Student: How can a small binder grip a site that mixes greasy side chains, scattered charges and strands whose backbones need hydrogen-bond partners? The target is ketopantoate hydroxymethyltransferase from Paenibacillus larvae.

Target sequence: MIATAFLNEVAGYAADRIGKVVLNGEYEVENVQKTLNEHVINLEYMVPKGAVENIHTIEVKATDGGLISKNEVFIPITSDTVIKQTLFVEEV

Starting minibinder, 91 residues: QNKSESEFDKKLKEFEKKGIRIKNKGFKASIKYEEYPEYEFSGFTVLVPGSKKKKADKLAKELQKALDNGEFKTDEEIREAVKKFAEKANQ

Predicted structure:
């Protein structure tokens, strides 16, 4: 069983290094707002109308290009849309 | 100083060896004051405009029933079913 304090340290390390969100493998969102609460990282960003018709893939990448997470989704973009996502650091 | 495998990638591998992972567990979308209903199946997140919630709820119940009844045998069949749900709900 991994101590909660260590999970929080790992989350802090990851949050500090989140650099961008990439949509559908092509559209880069660089102004991502990050909030850390213990081992939970909340991300918030805006996707302008016309950037994509829908989001089918969201990648969170570190500032050095490392992949933090990749998710399959379906989010239609019919106007300027605020996306919020939540990353958890957890014991497997 | 080649960064083909980033320092962050190496650190994630160290975390994984210790039994720690980083996972996305939720997405929310909104346009001004309207939040999109959220549906999740097998790690897929589908967001649907509020105007289509009634249709999406019905389709989601049908998909959940099919999943519970074991109508899909592979992870790929499940992913395809969820994608079809997303397409139908947003029509």

Tutor: Every structure and binding outcome here is a computational prediction, not a measurement. Each trial makes replacements in the best binder so far, called the reference.

Student: Suppose V46S enters the binder. What happens to binding?

Tutor: It is predicted to weaken. V46, on the third strand, rests against target F74, and the variant cannot be placed confidently. Small, polar serine probably covers that ring poorly.

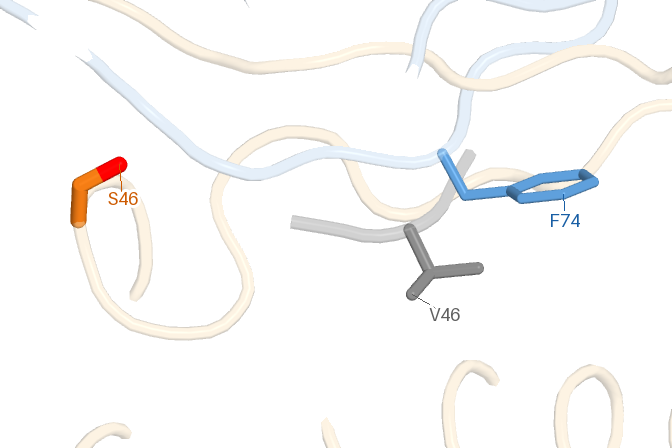
V46S beside target F74, with the variant laid onto the earlier pose; close-ups show old side chains gray, new ones orange and target residues blue. Only one of the repeated predictions is pictured each time, with dashes for its possible hydrogen bonds; only those that persist from model to model count as bonds in the text.

Student: Where does E7H with F15M stand?

Tutor: Behind the reference, by prediction. In the first helix, E7's backbone hydrogen-bonds to target D64, while F15 lies against target V10 and Y13. No reliable arrangement emerges for the pair, and either replacement could be responsible.

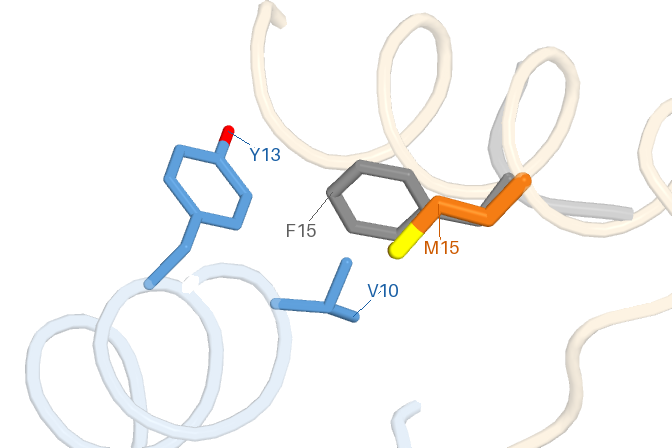
F15M with target V10 and Y13.

Student: Does K25R reduce binding?

Tutor: Yes, predicted binding drops. K25, on the first strand, pairs backbones with target T86 and leans on target F88. Arginine keeps the charge, yet the variant's placement is uncertain; the contacts don't explain why.

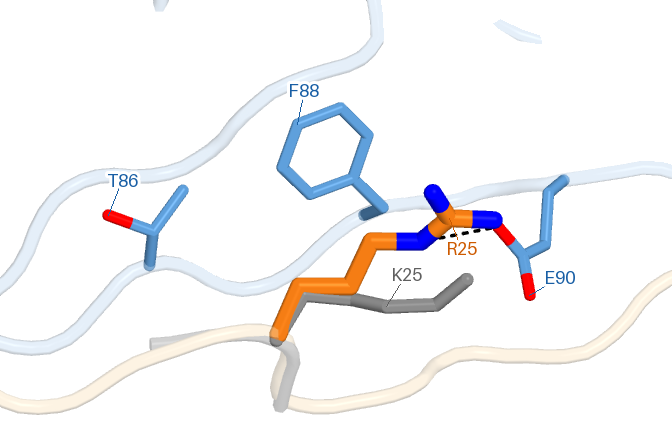
K25R with target T86, F88 and E90.

Student: Should I expect a boost from F15V with I31A?

Tutor: No, expect little change, so the reference stays. Valine keeps target V10 but loses Y13. Loop residue I31 only grazes target T78 through T81, whereas alanine settles against T81. Binder K32 gains contact with target S79, and binder R21 loses its salt bridge to target E90. Gains and losses may cancel.

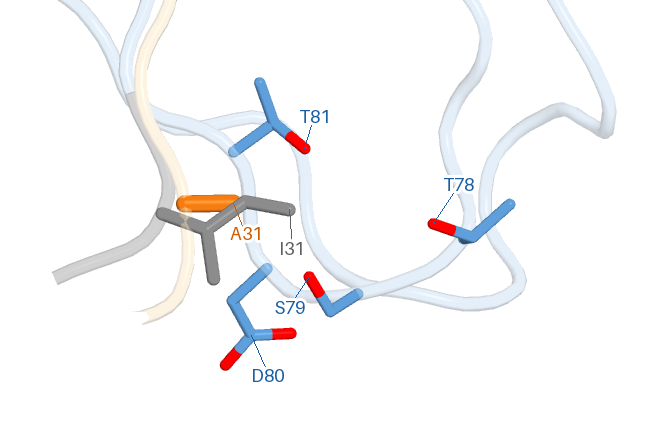
I31A with target T78 through T81.

Student: What would happen with D75K?

Tutor: Probably little change in computed binding, and it isn't kept. Neither side chain at this third-helix position steadily touches the target, which may be why reversing the charge is tolerated. Binder N24 gains a hydrogen bond to the backbone of target T86, without evident benefit.

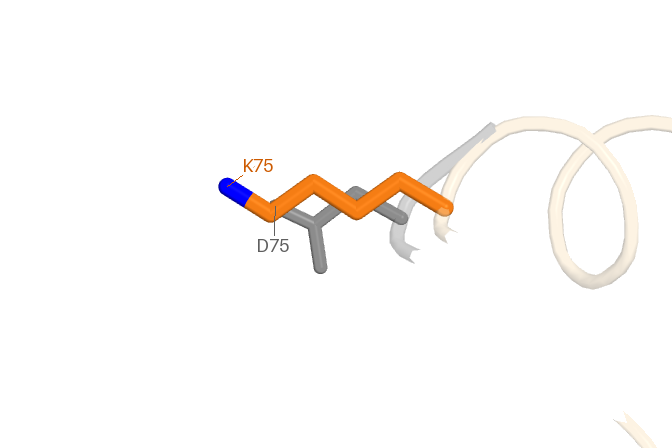
D75K, with the old binder laid onto the new pose and no target residue near enough to draw.

Student: How does I20W with F44L compare?

Tutor: It is predicted to trail the reference. First-strand I20 nestles among target I2, F6, L7 and V10; third-strand F44 meets target E72 and V73. The variant has no trustworthy fit. Tryptophan may crowd the hydrophobic cluster, but its effect cannot be separated from leucine's.

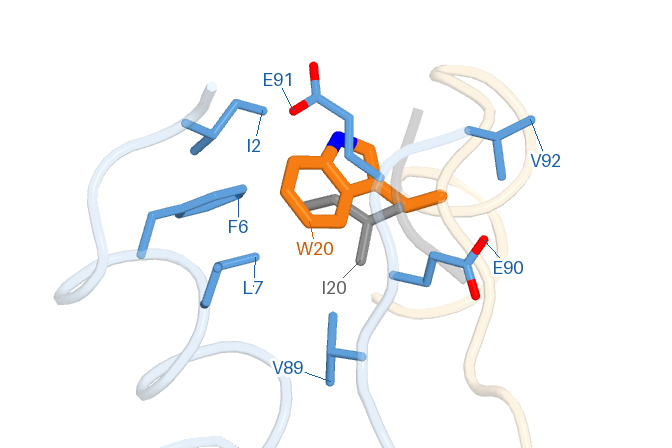
I20W with target I2, F6, L7 and V89 through V92.

Student: Does I31Q reduce binding?

Tutor: No, predicted binding holds, and the reference stays. Where isoleucine brushes the target, glutamine hydrogen-bonds to target T78, T81 and the backbone of P76, and rests on T81. Those bonds may only repay the cost of giving up water.

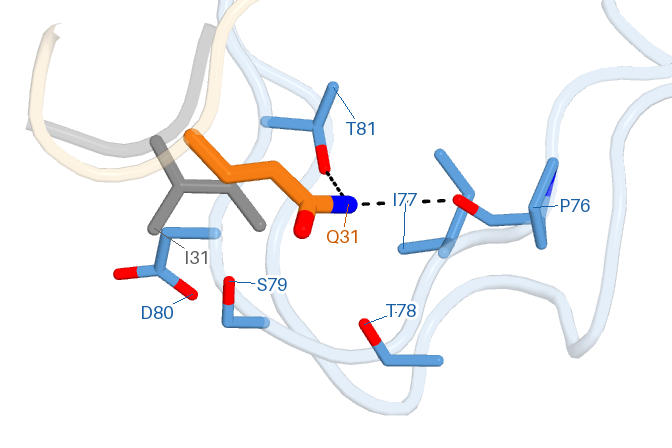
I31Q with target P76 through T81.

Student: Should I expect K25R with Y33E to boost binding?

Tutor: Yes, a boost is predicted, and the pair becomes the reference. R25 keeps lysine's contacts with target T86 and F88 and adds a salt bridge to target E90. Yet K25R alone fares worse, so Y33E matters in this combination. Neither tyrosine nor glutamate at that loop position steadily touches the target, leaving its role unexplained.

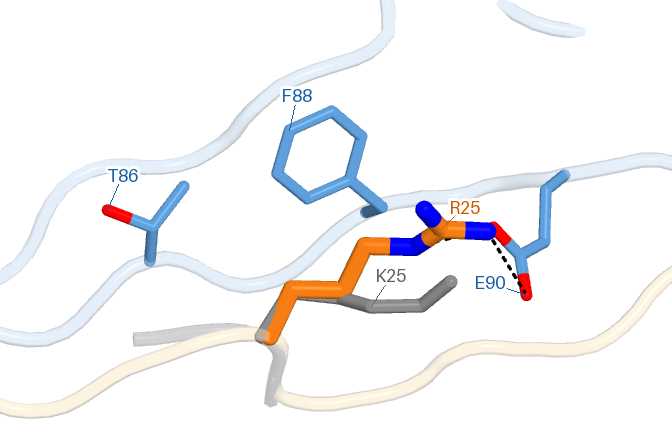
K25R with target T86, F88 and E90.

Student: Suppose A29W and A86W are added?

Tutor: Predicted binding weakens greatly. First-strand A29 skims target I75, T81, V82 and I83, and third-helix A86 touches target F74. With both tryptophans, no convincing complex forms. Excess bulk at either site is a plausible cause.

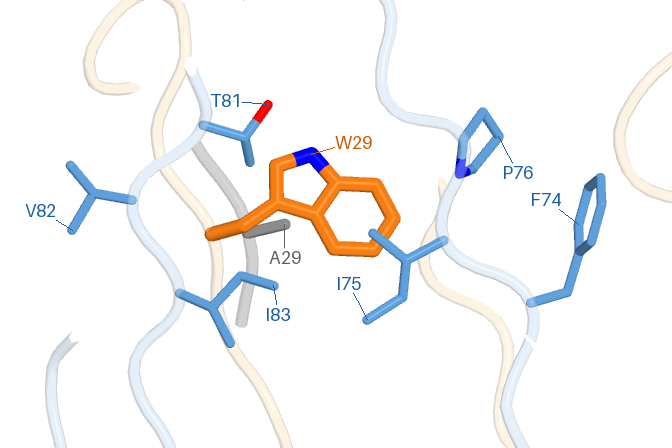
A29W with target F74 through P76 and T81 through I83.

Student: Where does N24Q with Y36N stand?

Tutor: Behind the reference in the predictions. First-strand N24 fits against target N71 and L87, and loop residue Y36 against target P76. The variant's position is unresolved; the longer amide, the lost ring or both could matter.

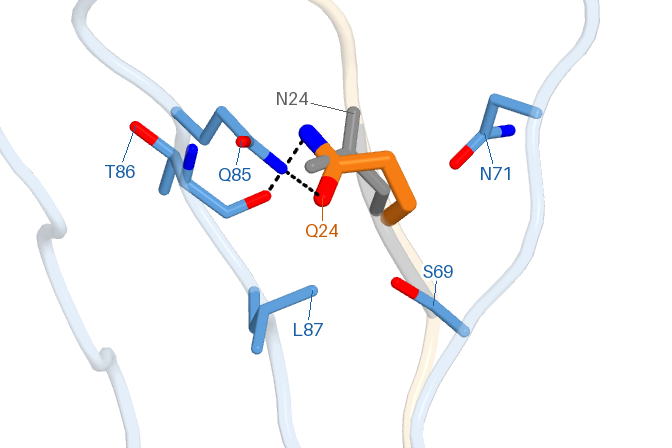
N24Q with target S69, N71 and Q85 through L87.

Student: Does F27L reduce binding?

Tutor: Yes, modelled binding falls. First-strand F27 sits among target I58, N71, V73 and Q85, and leucine leaves no dependable placement. Being hydrophobic seems insufficient here; the ring's size and flatness probably count.

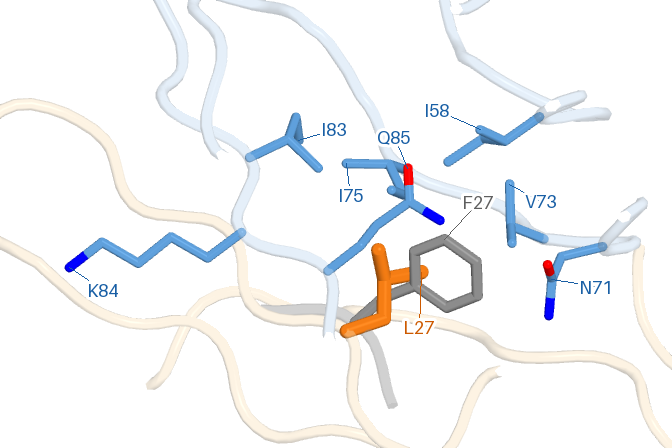
F27L with target residues including I58, N71, V73 and Q85.

Student: Should I expect a boost from F27Y with F44R?

Tutor: No, expect a decline. F27 occupies that same pocket and F44 touches target E72, but their replacements cannot be located reliably. Burying a hydroxyl may be costly, or arginine may pack poorly despite the nearby acid. This trial cannot distinguish them.

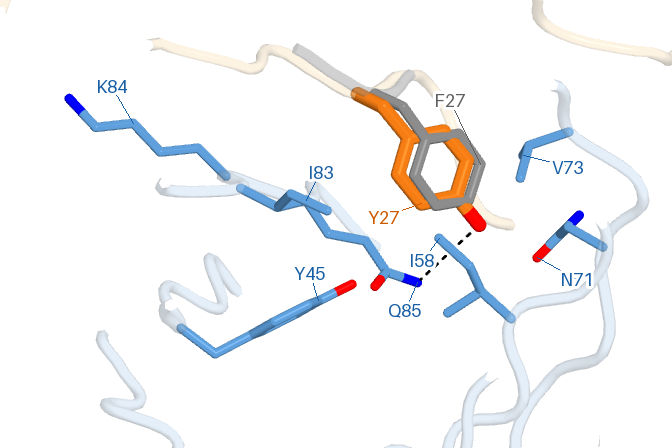
F27Y with target residues including Y45, I58, N71, V73 and Q85.

Student: What would F15A with R21K do?

Tutor: Binding is expected to weaken. F15 covers target V10 and Y13. First-strand R21 pairs backbones and forms a salt bridge with target E90, and touches target V92. The variant has no clear docking. Alanine offers less surface and lysine less reach, but neither is tested alone.

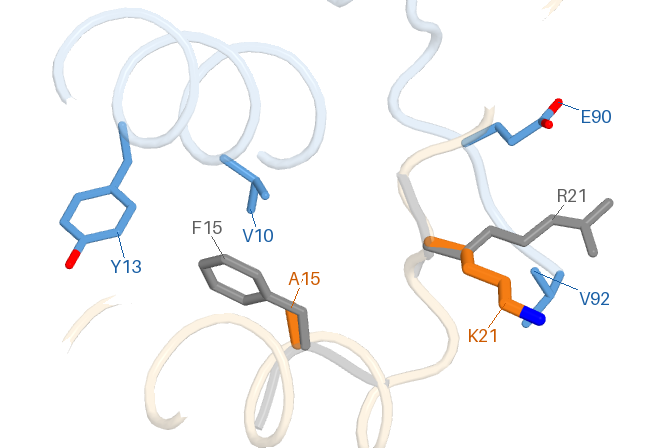
R21K and F15A with target V10, Y13, E90 and V92.

Student: Where does S6T with I31H stand?

Tutor: Ahead in predicted binding, so both loop replacements are kept. Threonine preserves serine's hydrogen bond and packing with target D64. I31 now rests on target S79; histidine keeps that contact and hydrogen-bonds to S79 and the backbone of target D80. Binder Y36 also gains contact with target T81. Histidine plausibly suits this polar loop, though the credit belongs to the pair.

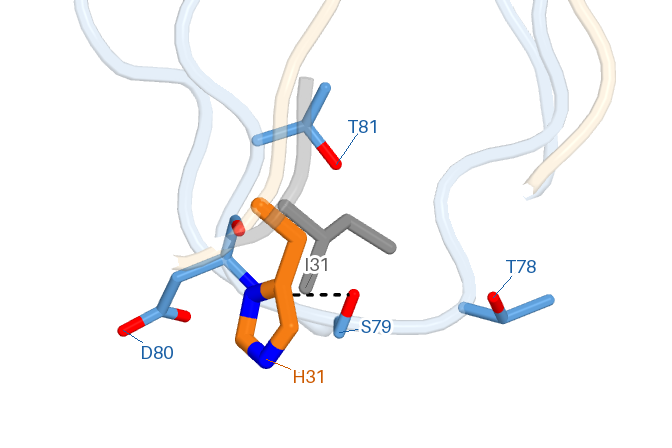
I31H with target T78 through T81.

Student: Does D9N reduce binding?

Tutor: Yes, according to the prediction. First-helix D9 only grazes target G66 and L67. Asparagine hydrogen-bonds to L67's backbone, but binder T6 loses its hydrogen bond to target D64, possibly a poor exchange.

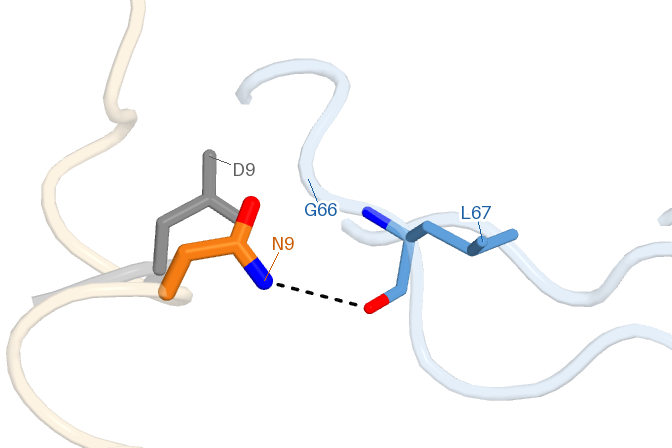
D9N with target G66 and L67.

Student: Should I expect A86M to boost binding?

Tutor: Yes, a large boost is predicted, and it is kept. Alanine reaches only target F74, while methionine spreads across target N54, F74, I75 and P76. Binder Y36, F44 and T45 also gain packing with target I75, F74 and V73, respectively. A long, flexible, nonpolar chain probably fills space that alanine leaves empty.

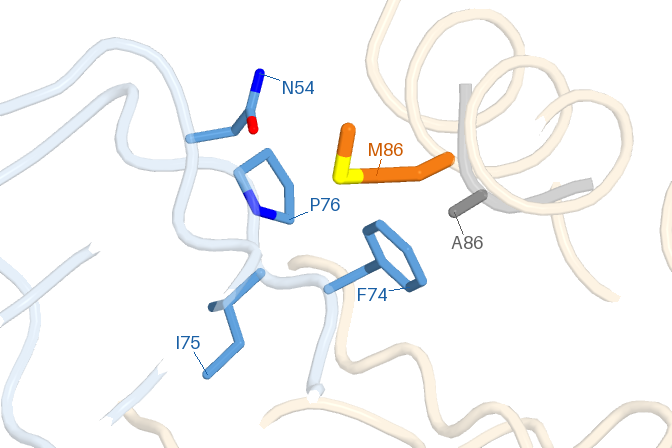
A86M with target N54, F74, I75 and P76.

Student: Which design is best overall?

Tutor: The one carrying S6T, K25R, I31H, Y33E and A86M. It is predicted to bind far better than the start, with a confidently modelled interface.

Final sequence: QNKSETEFDKKLKEFEKKGIRIKNRGFKASHKEEEYPEYEFSGFTVLVPGSKKKKADKLAKELQKALDNGEFKTDEEIREAVKKFMEKANQ

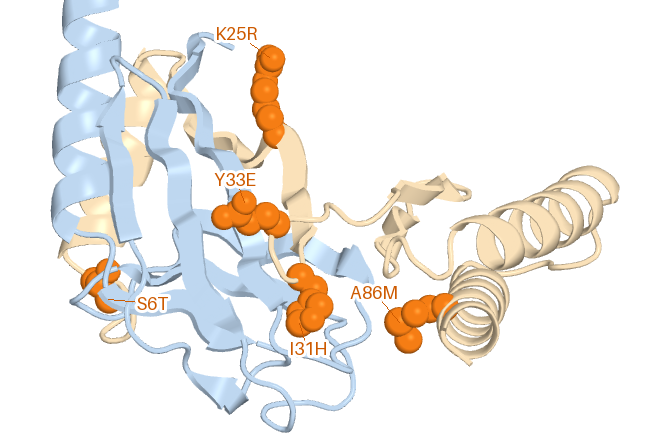
The final complex, with the target pale blue, the binder pale orange and side chains that differ from the start as orange spheres.

Student: So what does this target want from a binder?

Tutor: The predictions favor backbone pairing, from the binder's first strand to target V82 through E90 and from its third strand to target F74, surrounded by fitted nonpolar side chains. Binder F8, F15 and I20 cover the target's helix, F27 does better than leucine in its pocket, and V46 and M86 meet target F74. Methionine at 86 gives the clearest single gain.

Among polar binder residues, they favor T6 together with H31, hydrogen-bonding to target loops, and R21 and R25 near target E90, with R25 accompanied by E33. They disfavor serine at 46, asparagine at 9 and especially tryptophans at both 29 and 86. The other paired losses suggest caution without convicting either replacement, and extra hydrogen bonds alone do not ensure better predicted binding.